Target, Condensation domain-containing protein: MNPTQYMYLGPNRPFGLPLVTRAIFRGDPEKTFPQLSALFEQHKELRTLFVPVAELATSRMLLTMQGTALHNAYAAIKSASAKARK

Starting nanobody (VHH), numbered sequentially along the chain: QVQLQESGGGLVQAGGSLRLSCAASGSNSDFNFWGWYRQAPGKEREQVAGIHRSFYADYADSVKGRFTISRDNDTVYLQMNSLKPEDTAVYYCAALLLLGEGSDQPKLYWGQGTQVTVSS

Modelled complex:
Amino acid sequence: MNPTQYMYLGPNRPFGLPLVTRAIFRGDPEKTFPQLSALFEQHKELRTLFVPVAELATSRMLLTMQGTALHNAYAAIKSASAKARK
Amino acid sequence: QVQLQESGGGLVQAGGSLRLSCAASGSNSDFNFWGWYRQAPGKEREQVAGIHRSFYADYADSVKGRFTISRDNDTVYLQMNSLKPEDTAVYYCAALLLLGEGSDQPKLYWGQGTQVTVSS
């Protein structure tokens, strides 16, 4: 059984991590970036931005629609990441 | 012409349960995504739960462990357990088609809403 692939759909370099939009992860992203475990607890919207590749077409559309969890998560992480750079 | 209709709302005591349903009519389309949203007076509408065609589901933190979204054919459900007064809101279902009927553009369809009131 192949591990689920996830794509990151959030803003580039969130909280200073070397993570770019559309990066692909085979399995849980926390295994590649252990810092994500703490960040997920501090910024719960961040986990929402890692979507299964099988749902990518749908997720990219939802990202553009106001009121969706993906759209709101993107905005929240962009704002939180910008404030953390202070 | 796709129409979505919610049902199952009502008044319930805190700790109680409700099961919302949303049925699509006017189309035999297999929707790419179903979502449940809610809006309380003076607050922004928020997604409570969503479910994809693959049955991948996502939940707002405030309802994880208490609410369960499910789908079959042209209907989506929201099982709401351990209800709290803060869950009081108008609940809306929404459905997404990436290739809308008679259109090459994605379309998000909305229901009319059903009131859920949780008394303390």
């Amino acid at each position: 059984m192949n591990p689920t692939q996830y794509m990151y759909l959030g803003p580039n370099r969130p909280f200073g991590l070397p993570l770019v939009t559309r990066a692909i992860f085979r399995g849980d992203p926390e295994k590649t970036f252990p810092q994500l475990s703490a960040l997920f607890e501090q910024h719960k919207e961040l986990r929402t931005l890692f979507v299964p590749v099988a749902e990518l077409a749908t997720s990219r559309m939802l990202l553009t629609m106001q009121g969706t969890a993906l759209h709101n998560a993107y905005a929240a992480i962009k704002s939180a990441s910008a404030k953390a750079r202070k | 012409q796709v129409q979505l209709q919610e049902s199952g709302g009502g008044l319930v005591q805190a700790g109680g349960s409700l099961r919302l349903s949303c049925a699509a009519s006017g189309s035999n389309s297999d929707f790419n995504f179903w979502g449940w949203y809610r809006q309380a007076p003076g607050k922004e509408r928020e997604q409570v739960a969503g479910i994809h065609r693959s049955f991948y589901a996502d939940y707002a933190d405030s309802v994880k462990g208490r609410f369960t979204i499910s789908r079959d054919n042209d209907t989506v459900y929201l099982q709401m357990n351990s209800l709290k007064p803060e869950d009081t809101a108008v609940y809306y279902c929404a459905a997404l088609l990436l290739l809308g009927e008679g259109s090459d553009q994605p379309k998000l369809y909305w229901g009319q809403g059903t009131q859920v009131t949780v008394s303390s």

All structures and binding outcomes here came from computational prediction, and none was measured.

## N32H

A quick pass on N32H suggested weaker predicted binding. The binder's Asn32, in CDR1, only grazed the target's Thr58, and with histidine there the model could not place the nanobody reliably. So light a contact did not explain the loss, though the bulkier ring may have disturbed the loop.

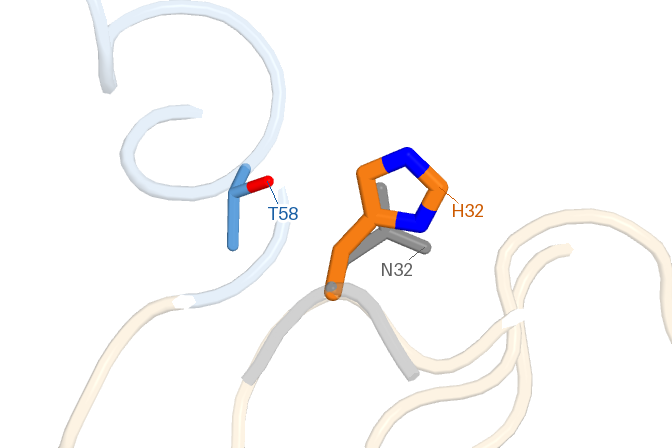
N32H beside the target's Thr58, with the old side chain in gray, the new one in orange and target residues in blue. Each close-up shows one of several predicted models, with close polar atoms joined by dashes; the text goes by what most predictions agree on, which may be fewer bonds.

## P106G

The predicted affinity of the P106G variant came out behind the baseline, still the starting design. Pro106 in CDR3 had rested against the target's Met61, and the glycine variant had no dependable binding mode. Glycine removes a nonpolar ring and frees the backbone, and either change could have mattered.

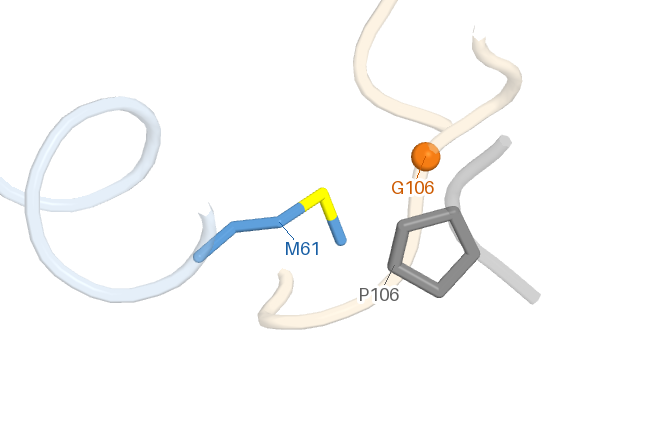
P106G with the target's Met61.

## L96V

If tested, L96V would be expected to fall behind the baseline. Leu96 in CDR3 touched a hydrophobic patch on the target made of Met61, Leu62 and Met65. With valine, the placement became uncertain. Valine is also nonpolar, but it is shorter and branches next to the backbone, so it probably lacked the reach.

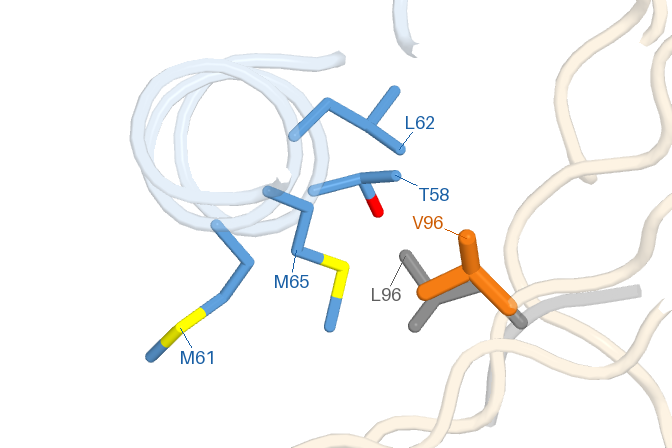
L96V among the target's Thr58, Met61, Leu62 and Met65.

## H52R

H52R weakened the modelled affinity. His52 in CDR2 had hydrogen-bonded to the target's Glu55 and lain against both Glu55 and Thr58. Arginine might look like a natural partner for glutamate, yet no convincing complex emerged. The site may have needed a ring's packing more than a positive charge on a long, flexible chain.

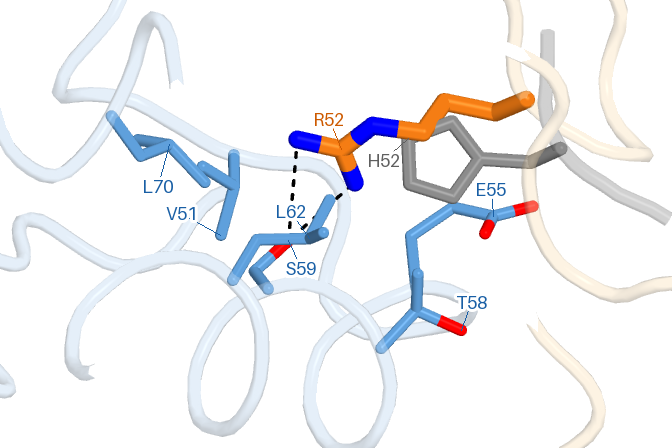
H52R with target residues including Glu55, Thr58, Ser59 and Leu62.

## Y56W

In summary, Y56W was a neutral change in the prediction. Tyr56 in CDR2 lay against the target's Pro52 and Glu55. Tryptophan kept both contacts and added Val51, while the binder's Ser54 gained a backbone hydrogen bond to Glu55. Aromatic rings stack well on proline, and either ring apparently served. The extra contacts brought no clear gain, so tyrosine stayed.

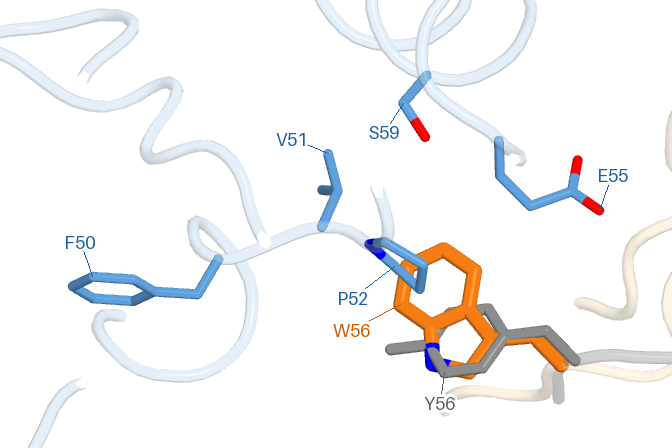
Y56W near the target's Val51, Pro52 and Glu55.

## L108Q

At first look, L108Q seemed to help predicted binding, and it became the new baseline. Leu108 in CDR3 touched the target's Met65, and so did glutamine. Elsewhere on the binder, Ser54 gained a backbone hydrogen bond to the target's Glu55, Leu96 lost its contact with Met61, and Asp61 came near the like-charged Glu45.

These mixed shifts did not clearly account for the gain. Possibly glutamine's methylene groups were enough for Met65, while its amide suited water better than leucine did.

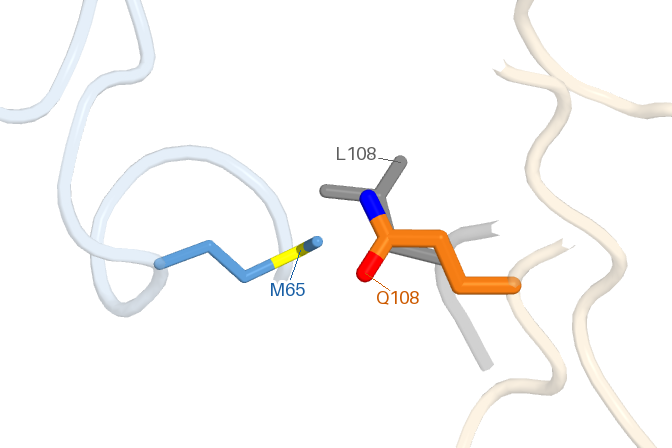
L108Q next to the target's Met65.

## Y56K

Set against the new baseline, the computed affinity of Y56K came out far behind. The binder's Tyr56 had been sitting on the target's Pro52, and with lysine the model found no trustworthy arrangement. Since tryptophan had been tolerated, the likely problem was the loss of a flat aromatic face, which a possible charge pair with the target's Glu55 did not make up for.

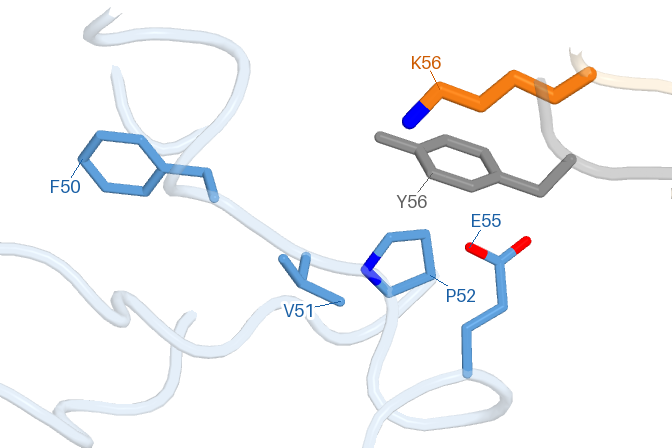
Y56K with the target's Phe50, Val51, Pro52 and Glu55.

## S54T

In a test, S54T should come out behind the baseline, according to the model. Ser54 in CDR2 touched the target's Glu55 and hydrogen-bonded to it through both side chain and backbone. Threonine kept the contact and the side-chain bond but lost the backbone one, and the binder's Asp61 came away from the target's Lys44. The added methyl may have nudged the loop out of its preferred geometry.

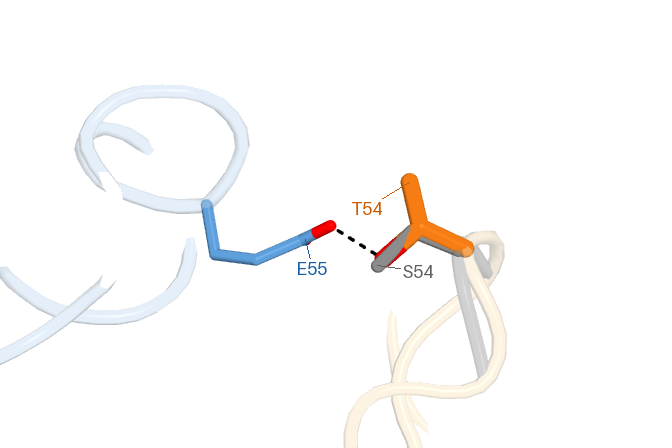
S54T facing the target's Glu55.

## D58I

D58I improved the predicted affinity and was carried forward alongside L108Q. Asp58 in CDR2 had hardly reached the target's Ala69, whereas isoleucine settled against it. Alanine's methyl offers a carboxylate nothing, so a nonpolar neighbour was plausibly the better match. The gain came despite two lost contacts, from the binder's Gln47 to Ala69 and from its Asp61 to the target's Lys44.

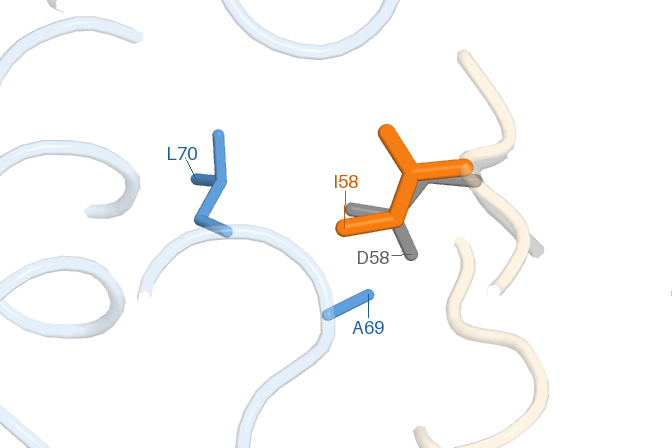
D58I beside the target's Ala69 and Leu70.

## L98H

The predicted verdict on L98H was a large setback relative to the double mutant. Leu98 in CDR3 nestled against Ala57, Thr58 and Met61 on a target helix. The histidine variant could not be docked with any certainty. A flat, polar ring was probably a poor match for this mostly nonpolar surface.

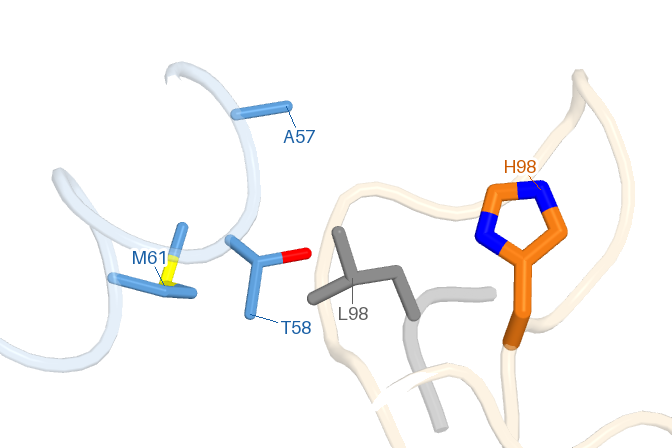
L98H laid onto the earlier design's pose, with the target's Ala57, Thr58 and Met61.

## L98Y

A quick check of L98Y pointed to much weaker predicted binding. Leucine's fit against the target's Ala57, Thr58 and Met61 again gave way to an unresolved placement. Tyrosine has plenty of nonpolar surface, so its length and rigid shape may have been the obstacle.

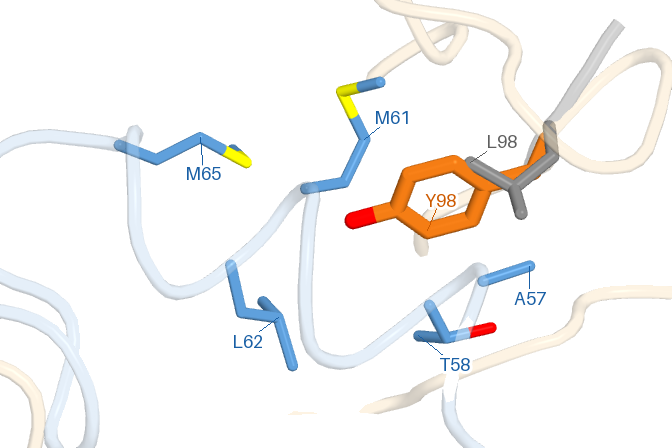
L98Y overlaid on the earlier design's pose, with the target's Ala57, Thr58, Met61, Leu62 and Met65.

## L98G

The modelled affinity of L98G fell far short of the baseline. Glycine left no side chain to meet the target's Ala57, Thr58 and Met61, and no reliable complex formed. Crowding could not explain this result, which suggested that leucine's packing was itself valuable, although a looser CDR3 may also have contributed.

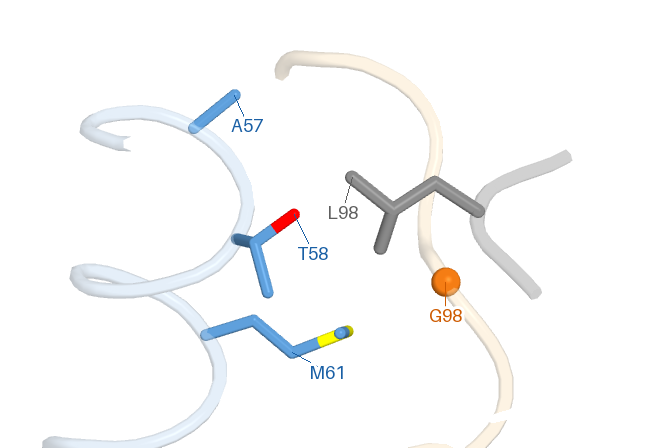
L98G opposite the target's Ala57, Thr58 and Met61.

## I58Q

Were I58Q tested, it would be expected to land far behind the baseline. The binder's Ile58 had pressed on the target's Ala69, while glutamine only brushed Thr48, Val51, Leu62 and Leu70. The binder's Asp61 regained its contact with the target's Lys44, without rescuing the result. Both aspartate and glutamine trailed isoleucine, which suggested that this spot wanted nonpolar packing and that removing the charge was not enough.

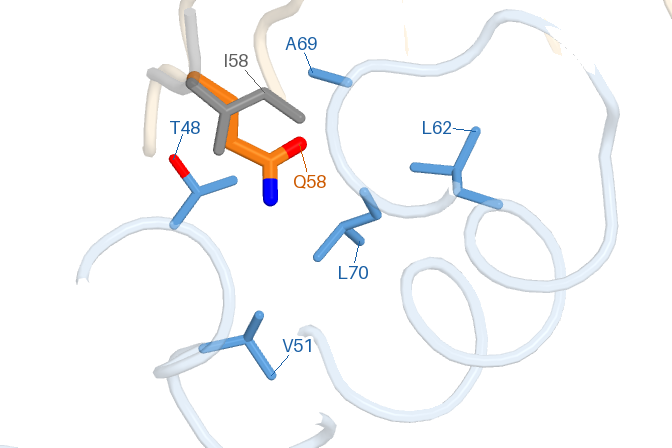
I58Q among the target's Thr48, Val51, Leu62, Ala69 and Leu70.

## Y56M

Y56M sharply reduced the computed affinity. In this baseline, the binder's Tyr56 lay on the target's Pro52 and also hydrogen-bonded to the backbone of Phe50. With methionine, the binding mode was left in doubt. Methionine is hydrophobic but has neither a ring nor a hydroxyl, so nonpolar character alone seemed insufficient.

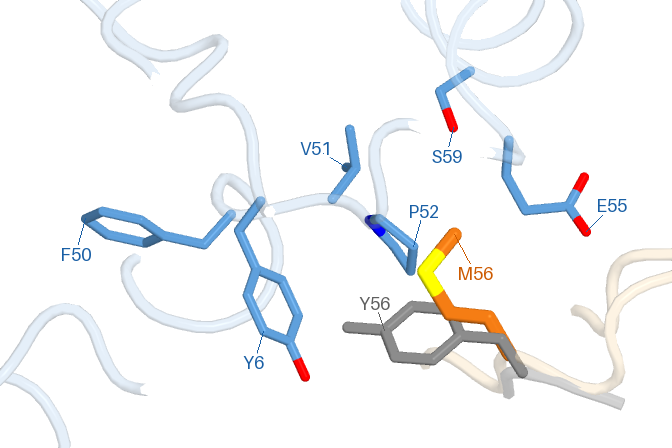
Y56M laid onto the earlier design's pose, near the target's Tyr6, Phe50, Val51 and Pro52.

## R53N

Overall, R53N was a major predicted setback. Arg53 in CDR2 made only glancing contact with the target's Glu55, yet the asparagine variant had no credible placement. The direct contact did not explain a loss this large. Arginine may have provided longer-range attraction to the glutamate or supported the loop's shape.

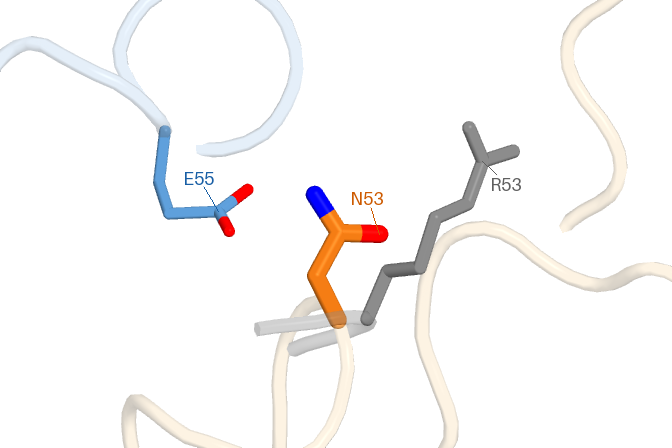
R53N overlaid on the earlier design's pose, with the target's Glu55.

## Y56P

On a quick pass, Y56P seemed to hurt predicted binding badly. It removed the tyrosine that covered the target's Pro52 and bonded to the Phe50 backbone, and the model settled on no clear complex. Proline's small ring cannot supply an aromatic face, and its restricted backbone may also have distorted CDR2.

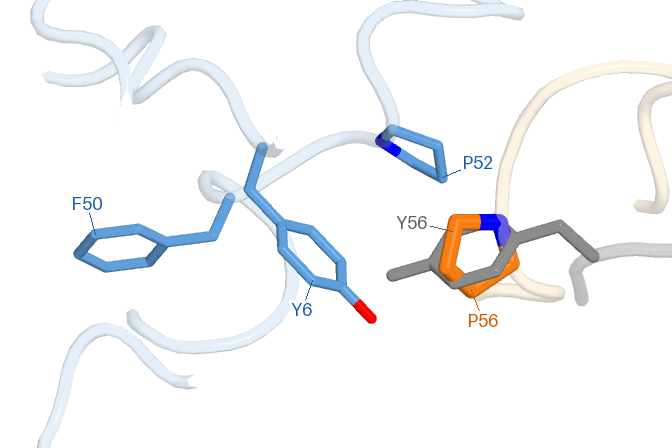
Y56P placed on the earlier design's pose, with the target's Tyr6, Phe50 and Pro52.

## L98T

Compared with the baseline, the predicted affinity of L98T came out far lower. Threonine is shorter and more polar than the leucine that met the target's Ala57, Thr58 and Met61, and the docking was again unreliable. With both larger and smaller replacements faring badly, the site appeared to need leucine's particular size and aliphatic shape.

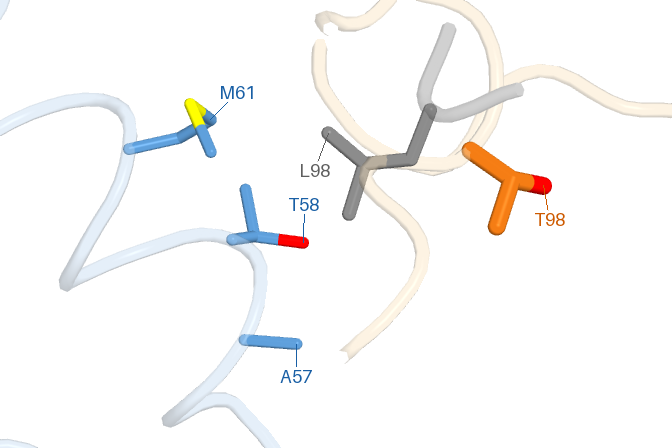
L98T laid onto the earlier design's pose, with the target's Ala57, Thr58 and Met61.

## K107T

If tested, K107T would be predicted to trail the baseline by a wide margin. Lys107 in CDR3 had no consistent contact with the target, yet threonine left the nanobody without a well-defined position. The contacts offered no explanation, though an effect on the loop carrying Leu98 and Pro106 was possible.

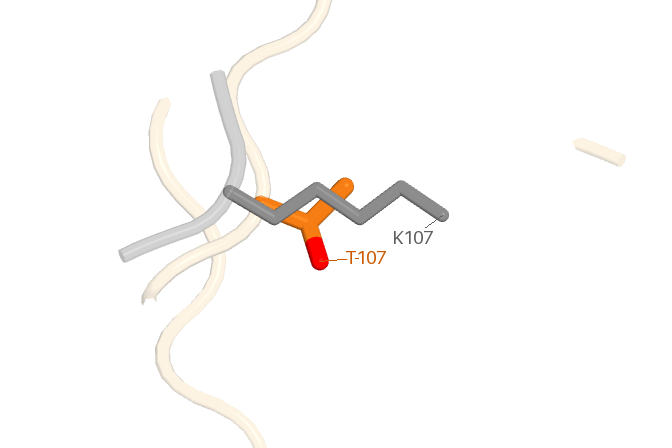
K107T overlaid on the earlier design's pose, with no target residue close enough to be drawn.

## H52Y

H52Y strengthened the predicted affinity and was kept. The binder's His52 had hydrogen-bonded to the target's Glu55 and touched Glu55 and Thr58. Tyrosine gave up that bond but kept both contacts, reached Leu62 and formed a hydrogen bond to Ser59. Together with the arginine result, obtained on the starting design, this suggested that ring packing mattered more here than pairing with the glutamate.

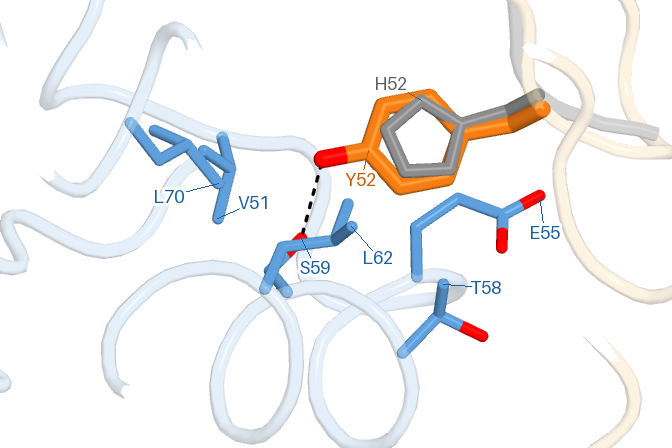
H52Y with target residues including Glu55, Thr58, Ser59 and Leu62.

## What the target wants

The best design was H52Y+D58I+L108Q, which had a confidently modelled interface and far better predicted binding than the start.

Its sequence: QVQLQESGGGLVQAGGSLRLSCAASGSNSDFNFWGWYRQAPGKEREQVAGIYRSFYAIYADSVKGRFTISRDNDTVYLQMNSLKPEDTAVYYCAALLLLGEGSDQPKQYWGQGTQVTVSS

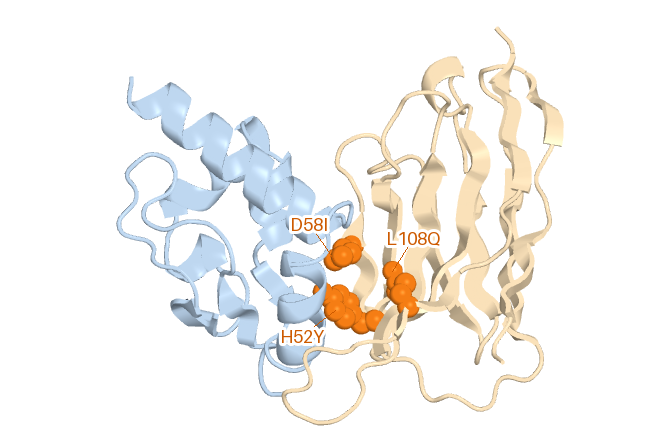
The whole final complex, with the target in pale blue, the binder in pale orange and the side chains that differ from the start as orange spheres.

The predictions favored nonpolar cover for the target's surface from Ala57 to Met65. In CDR3, Leu98 met Ala57, Thr58 and Met61, Leu96 met Leu62 and Met65, and Pro106 met Met61. Every replacement tried at these binder positions did worse. Glutamine was preferred to leucine at binder position 108, although it had no steady target contact in the final model.

In CDR2, the predictions favored tyrosine at 52, reaching the target's Ser59 and Leu62, and a small serine at 54, bonding twice to Glu55. They also favored an aromatic ring at 56 over the target's Pro52 and a nonpolar isoleucine at 58 against its Ala69.

Other binder contacts were never tested by mutation. Phe33 lay against the target's Thr58 and Leu62, Gln47 hydrogen-bonded to the backbone of Gly67 and Ala69, and Lys64 bonded to Thr48 and the Lys44 backbone. The binder's Asp61 remained close to the target's like-charged Glu45.

The predictions argued against shortening or reshaping the binder's Leu96 and Leu98, putting non-aromatic residues at 56 or polar ones at 58, and trading a ring for a positive charge near the target's Glu55. They also favored keeping the binder's Asn32, Arg53 and Lys107, which hardly touched the target, if at all, yet were costly to replace.